# A minibinder along the strands of a UmuDC operon-like protein

The starting design is an 81-residue minibinder that lies against the strands of a bacterial UmuDC operon-like protein. Every structure and outcome here is computed, so even plausible effects on binding remain unmeasured predictions.

Target: MQQCRLYNGDLLVVDSAEKPRHGDIVVASVQGEFTVKRLLLTPRLTLQPMNASWSPIYPDPDELDIFGVVTHIIHRPREMY

Starting design: ESRRPVVVVIRRVEGRIQLILLEPNDESGDPDVFRLIDVVSFDASSPDAREYFRRFLDKNKDKIEDSEAEILYEAFEEALQ

The binder's first strand pairs, backbone to backbone, with the target strand around Leu12 and Val14. Binder residues 30 to 34 follow the target from Glu33 to Lys37 and reach its Trp54. The binder's second helix rests on target Leu11, Val13 and Ile74.

## The paired strands

Trial 1 puts lysine in place of Arg4 and isoleucine in place of Phe34, and predicted binding is about the same. Either residue at position 4 only grazes the target. Ile34 keeps the backbone pairing with the target's own Phe34 and still touches target Val36. The starting design remains the running best.

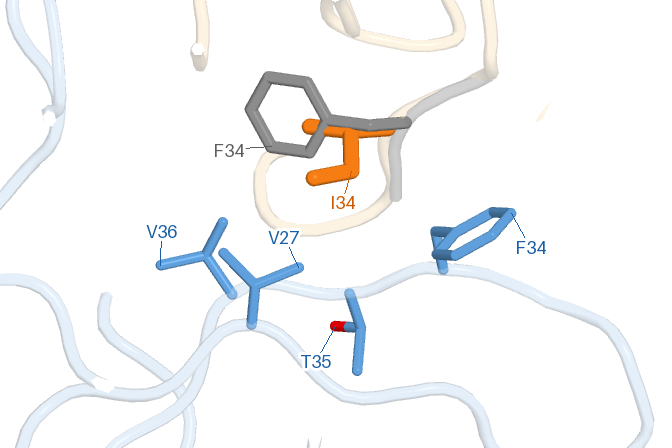
Isoleucine in place of binder Phe34 near target Val27 and Phe34 to Val36, with the old side chain gray, the new orange and target residues blue. Each close-up shows one of several predicted models, with close polar atoms joined by dashes; some don't hold up in repeat predictions, and the text doesn't count them.

Trial 2, with serine in place of Ile10 and isoleucine in place of Pro31, underperforms in silico. No reliable binding arrangement emerges. Ile10 pairs with target Val14 and Pro31 rests on target Trp54, so weaker strand preference or a looser loop could be responsible.

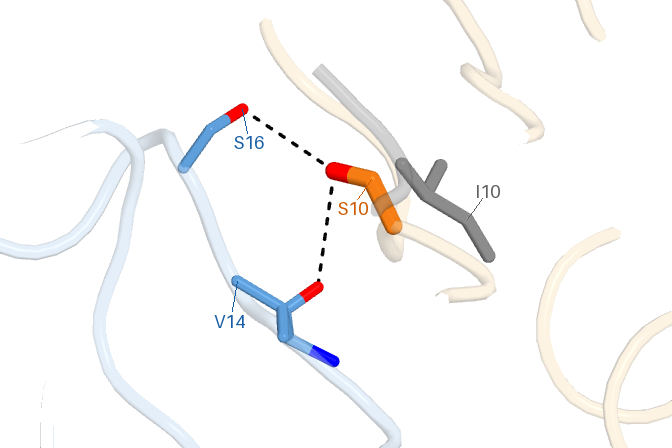
Serine in place of binder Ile10, near target Val14 and Ser16.

Trial 3 has lysine in place of Arg12 and glutamine in place of Leu72, and is a better predicted binder. The binder shifts, and Lys12 adds backbone pairing with target Val14 and Ser16. Gln72 keeps target Leu11 but leaves Val13. The extended pairing may explain the gain, though neither edit is tested alone. Both carry forward.

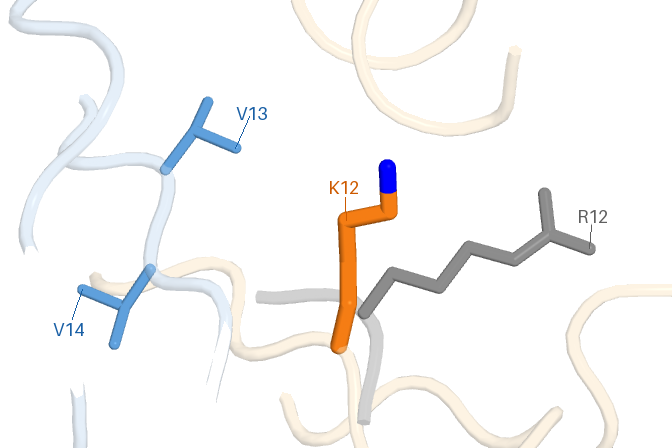
Lysine in place of binder Arg12 near target Val13 and Val14, with the old binder laid onto the new pose.

## The first strand and neighbouring loops

Trial 4 combines glutamate in place of Ile20, arginine in place of Ile64, asparagine in place of Asp66 and phenylalanine in place of Ala79. It is expected to be a much weaker binder, and its placement is uncertain. Glu20 puts charge where isoleucine met target Phe67, Asn66 lacks the charge that paired with target Arg78, and Phe79 may crowd target Val13.

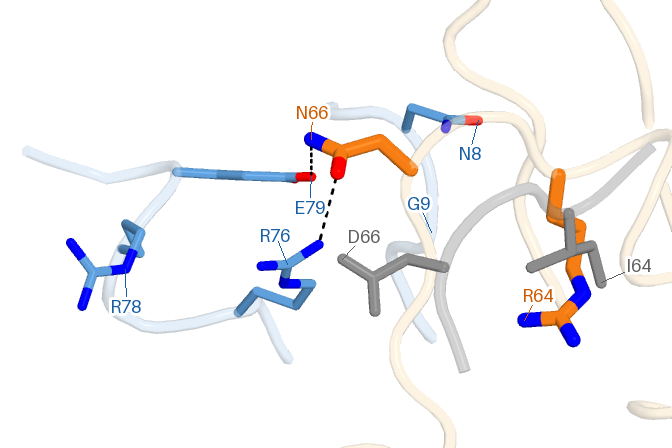
Asparagine in place of binder Asp66 and arginine in place of Ile64, with target Asn8, Gly9, Arg76, Arg78 and Glu79.

With arginine in place of Val6, lysine in place of Glu65 and glutamate in place of Asp66, trial 5 is a poorer predicted binder. Arg6 preserves the backbone bonds to target Asn8 and Gly9, and position 65 still only brushes that asparagine. The clearest loss is the salt bridge to target Arg78, which the longer Glu66 does not reproduce.

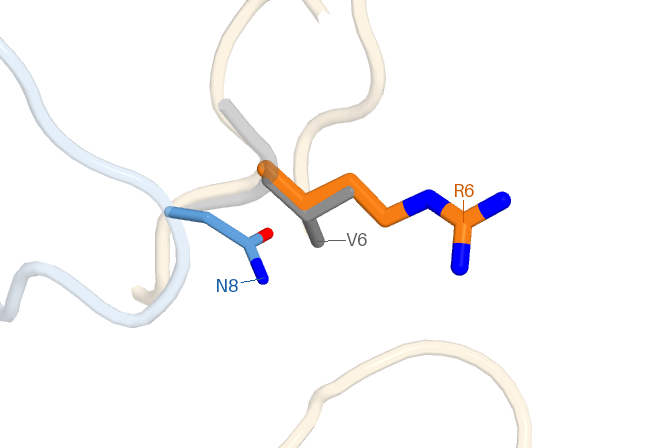
Arginine in place of binder Val6, beside target Asn8.

Trial 6 uses tyrosine in place of Arg11, isoleucine in place of Lys12 and tyrosine in place of Ile71. It underperforms badly in silico, with no dependable pose. In the running best, Arg11 lies on target Val14 and Phe67, Lys12 bonds to target Ser16, and Ile71 touches target Pro77. Stiffer side chains may fit poorly at the strand's end.

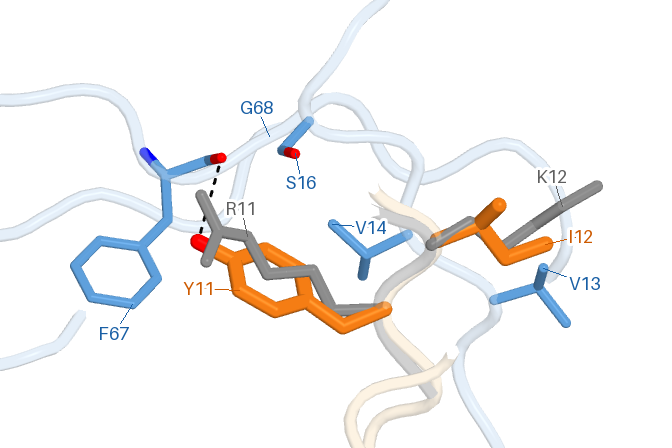
Tyrosine in place of binder Arg11 and isoleucine in place of Lys12, near target Val13, Val14, Ser16, Phe67 and Gly68.

Alanine in place of Val9 and tyrosine in place of Asp30 make trial 7 a far poorer predicted binder, again without a credible pose. Alanine offers less hydrophobic surface to target Leu12 and Val14, while tyrosine cannot form aspartate's salt bridge with target Lys37. Either loss could matter.

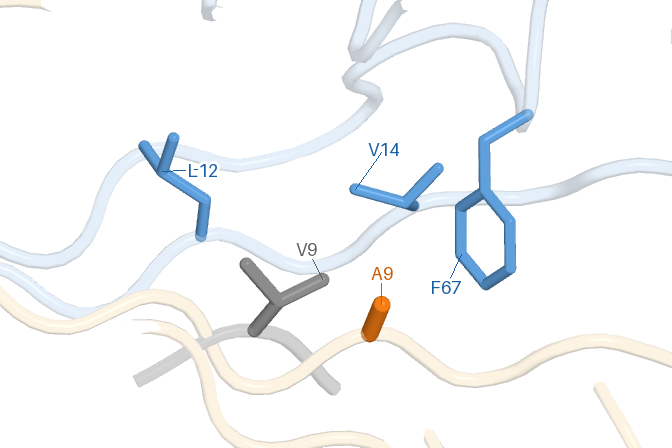
Alanine in place of binder Val9, near target Leu12, Val14 and Phe67.

Trial 8, carrying glutamine in place of Ile10 and alanine in place of Val33, is expected to be a weaker binder. Ala33 still meets target Glu33, but Gln10 loses the backbone pairing with target Leu12 and Val14, and bonds further along the strand disappear too. Branched isoleucine probably holds the strand in shape better.

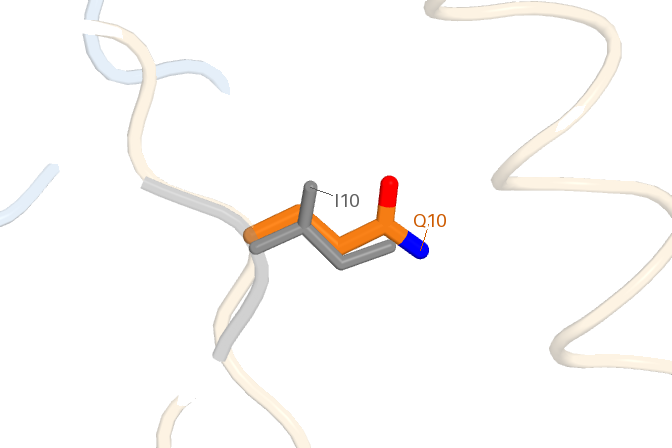
Glutamine in place of binder Ile10, with the old binder laid onto the new pose and no target residue close enough to draw.

In trial 9, phenylalanine in place of Val6, proline in place of Ile10 and tyrosine in place of Phe34 give a much poorer predicted binder. The pose moves, binder Val8 loses its strand pairing, and Tyr34 no longer reaches target Leu6. Proline is a natural suspect because it lacks the backbone NH that pairing uses.

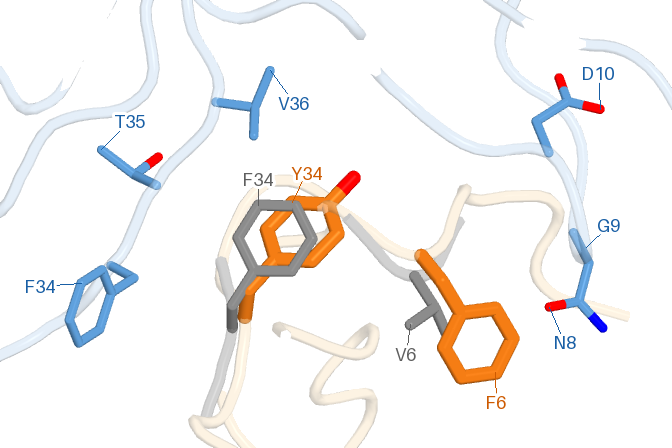
Phenylalanine in place of binder Val6 and tyrosine in place of Phe34, near target Asn8 to Asp10 and Phe34 to Val36, with the old binder laid onto the new pose.

Trial 10 introduces alanine in place of Val7 and lysine in place of Arg11, and underperforms heavily in silico. Ala7 gives up valine's contacts with target Leu6 and Leu12. Lys11 still touches target Phe67 but loses the hydrogen bond to its backbone, suggesting that positive charge alone does not reproduce arginine's fit.

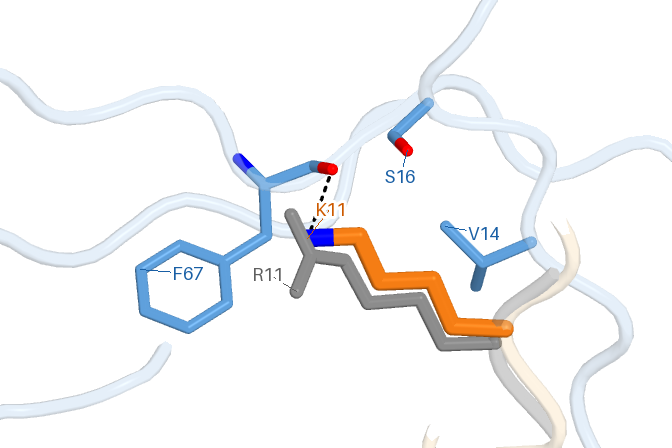
Lysine in place of binder Arg11, near target Val14, Ser16 and Phe67.

## Around target Leu6 and the Glu33 to Lys37 strand

Trial 11 brings isoleucine in place of Val33, glutamine in place of Phe34 and methionine in place of Ile64. The result is a poorer predicted binder. Ile33 still touches target Glu33, and position 64 stays clear. Gln34 retains its backbone pairing but leaves target Leu6 and Val36, a hydrophobic patch that probably suits a polar amide less well.

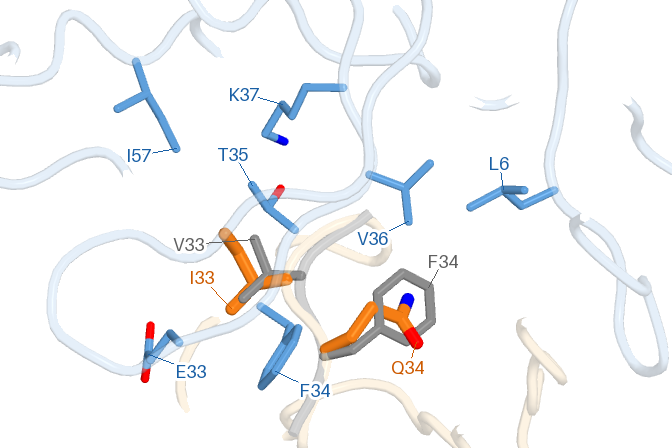
Glutamine in place of binder Phe34 and isoleucine in place of Val33, with target Leu6, Glu33 to Lys37 and Ile57.

Phenylalanine in place of Val7 and tyrosine in place of Gln72, in trial 12, underperform in silico. Tyr72 keeps target Leu11. Phe7 reaches target Tyr7 and Asp10 but leaves Leu12, and binder Phe34 loses target Leu6. The ring may be too large for valine's niche.

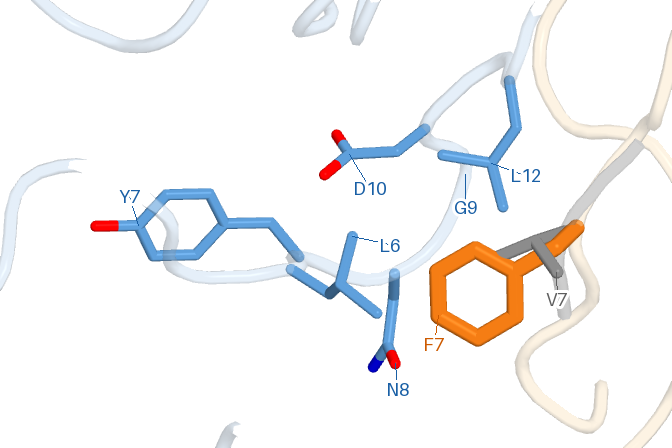
Phenylalanine in place of binder Val7, near target Leu6 to Asp10 and Leu12.

Trial 13 has glycine in place of Arg3, arginine in place of Asn25 and asparagine in place of Val33, and it outperforms the running best in silico. Position 3 makes no lasting contact either way. Arg25 turns a hydrogen bond with target Glu33 into a salt bridge, and Asn33 hydrogen-bonds to target Thr35 and Lys37. Matching these polar residues plausibly helps, and all three edits are kept.

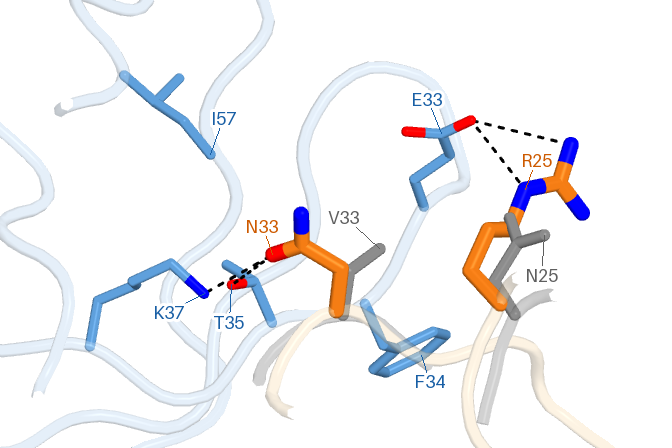
Asparagine in place of binder Val33 and arginine in place of Asn25, near target Glu33 to Thr35, Lys37 and Ile57.

Trial 14 tests alanine in place of Val7, arginine in place of Lys12, glutamine in place of Glu23 and valine in place of Ala79. A much weaker binder is expected. Ala7 again loses its hydrophobic packing, and Arg12 gives up backbone pairing with target Ser16 and a recently gained salt bridge to target Asp15. Gln23 stays off the interface, while Val79 keeps target Val13 but leaves His72.

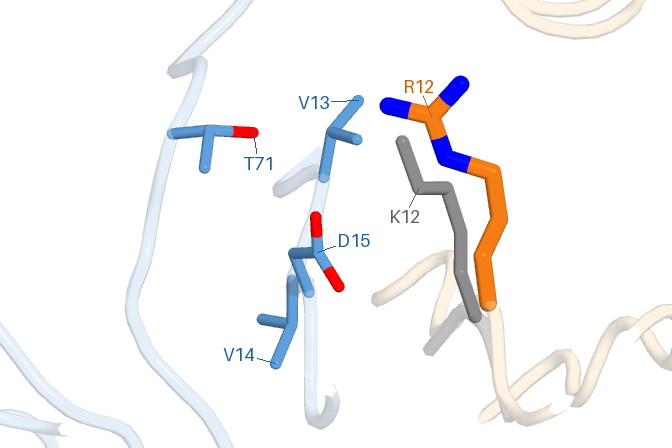
Arginine in place of binder Lys12, near target Val13 to Asp15 and Thr71.

With histidine in place of Asp32, leucine in place of Phe34 and glutamate in place of Ser67, trial 15 underperforms sharply in silico. His32 touches target Lys37 and Ile57 but lacks the earlier backbone bonds to target residues 35 to 37. Leu34 loses target Leu6 and Val36, and Glu67 makes no lasting contact. This stretch appears poorly seated, though which edit unseats it is unclear.

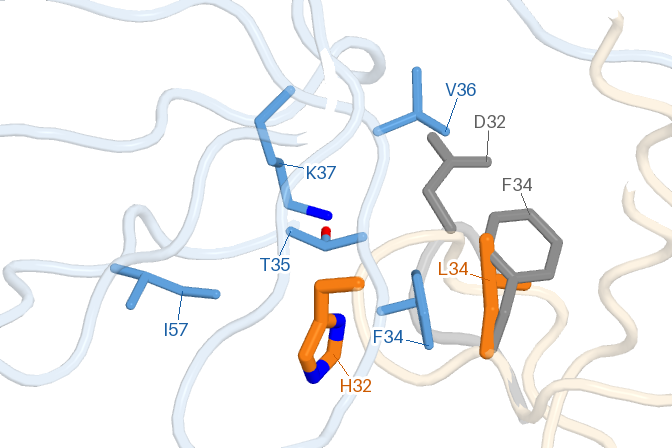
Histidine in place of binder Asp32 and leucine in place of Phe34, near target Phe34 to Lys37 and Ile57, with the old binder laid onto the new pose.

Trial 16 combines leucine in place of Arg4, histidine in place of Asp32, arginine in place of Glu65 and valine in place of Ala79. It is expected to be a stronger binder. Here, with binder Phe34 retained, His32 keeps the backbone bonds, packs against target Arg5, Leu6 and Met50, and hydrogen-bonds to the backbone of that leucine. Its fit seems to depend on the accompanying residues. The backbones of Leu4 and Arg65 bond to target Asn8, although the salt bridge from position 65 to target Arg76 is lost. Val79 stays on target Val13. All four edits carry forward and share the credit.

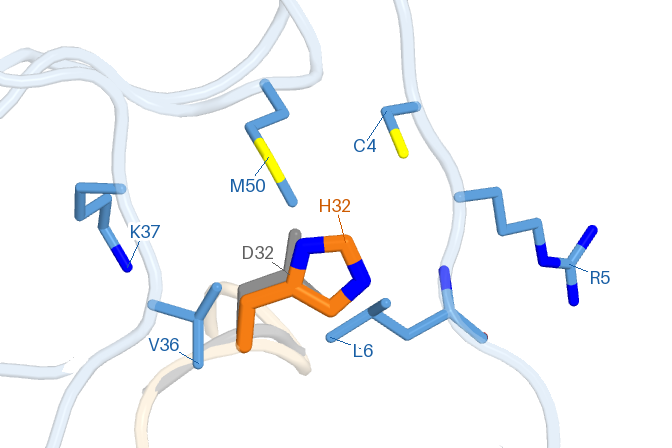
Histidine in place of binder Asp32, among target Cys4 to Leu6, Val36, Lys37 and Met50.

## The first strand and the loops at target Tyr7 and Trp54

Proline in place of Ile10 and alanine in place of Pro31 make trial 17 a far poorer predicted binder, with no trustworthy placement. Ile10 rests on target Leu11 and pairs with target Leu12 and Val14, a role proline is ill suited to fill. Ala31 also removes the ring that lies on target Trp54.

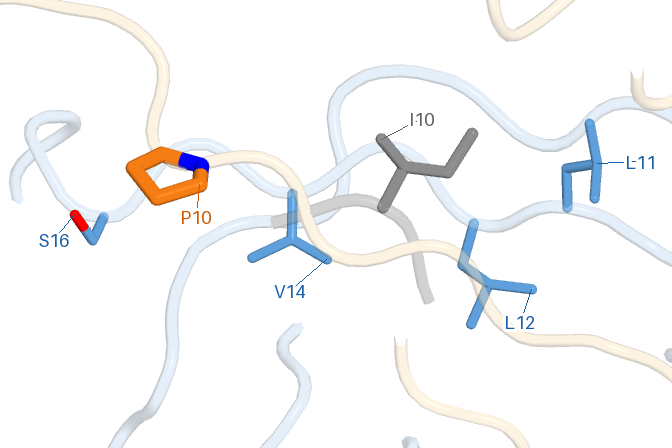
Proline in place of binder Ile10 near target Leu11, Leu12, Val14 and Ser16, with the variant laid onto the earlier design's pose.

Trial 18 carries valine in place of Leu4, isoleucine in place of Val7, tyrosine in place of Pro31 and phenylalanine in place of Ile64. It underperforms by a wide margin in silico. Val4 loses the bond to target Asn8, Ile7 leaves target Leu6, and Phe64 sits clear. Tyr31 abandons target Trp54 and the neighbouring salt bridge to target Lys37 disappears, suggesting that proline helps position this loop.

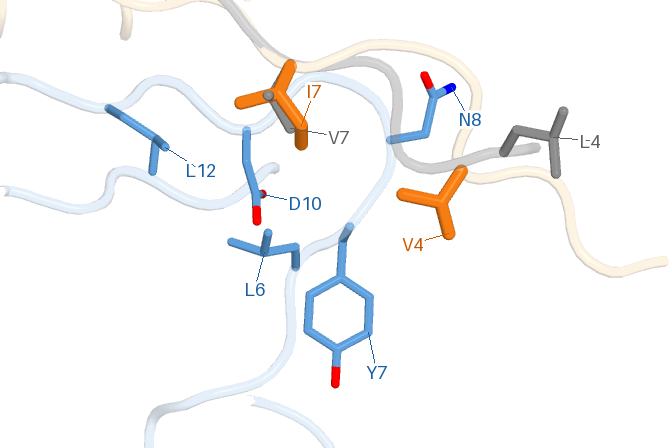
Isoleucine in place of binder Val7 and valine in place of Leu4, near target Leu6 to Asn8, Asp10 and Leu12.

Trial 19, with leucine in place of Pro5 and alanine in place of Val7, is expected to be a much weaker binder. Leu5 preserves the contacts with target Leu6 and Tyr7. Ala7 again loses its packing on target Leu6 and Leu12, and binder Leu4 and Lys63 let go of target Asn8. The recurring pattern points to alanine being too small.

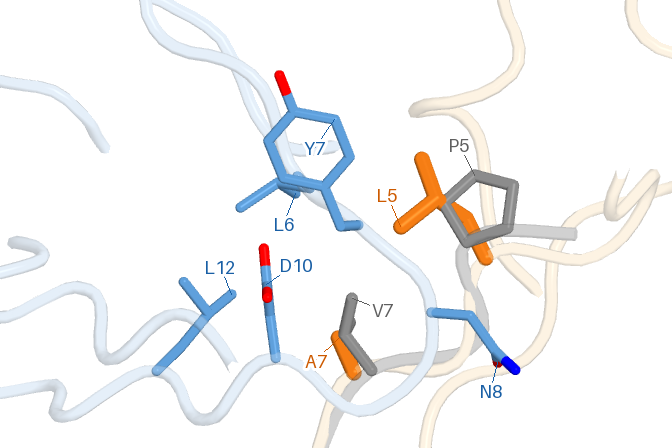
Leucine in place of binder Pro5 and alanine in place of Val7, near target Leu6 to Asn8, Asp10 and Leu12.

## The whole interface

The best design overall comes from trial 16 and includes the edits of trials 3 and 13. It is a far better predicted binder than the start, with a confidently modelled interface.

Final design: ESGLPVVVVIRKVEGRIQLILLEPRDESGDPHNFRLIDVVSFDASSPDAREYFRRFLDKNKDKIRDSEAEIQYEAFEEVLQ

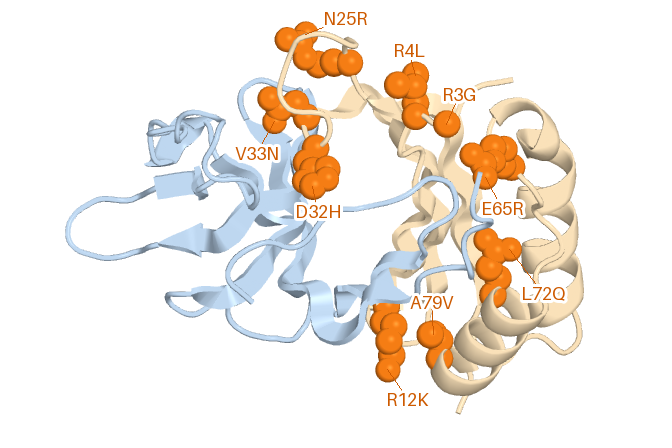
The final complex, with the target pale blue, the binder pale orange and side chains that differ from the start as orange spheres.

The predictions favor continuous backbone pairing from binder Val6 to Lys12, along target Gly9 to Ser16. Branched hydrophobic residues suit its middle: Val7 against target Leu6 and Leu12, Val9 against target Val14, and Ile10 against target Leu11. Arg11 and Lys12 suit its end, near target Phe67 and Ser16.

On the other paired strand, they favor binder Phe34 against target Leu6 and Val36, though isoleucine is tolerated in the starting design. Around it, binder Arg25 and Asp30 complement the charges of target Glu33 and Lys37, Asn33 supplies hydrogen bonds, and Pro31 covers target Trp54. His32 is favored only in the final combination. Binder Ile20 and the second helix add packing on target Phe67, Leu11, Val13 and Ile74.

Because the edits come in groups, individual preferences remain inferences. The predictions argue against shrinking or enlarging binder Val7, putting proline or a polar residue at position 10, and replacing Pro31.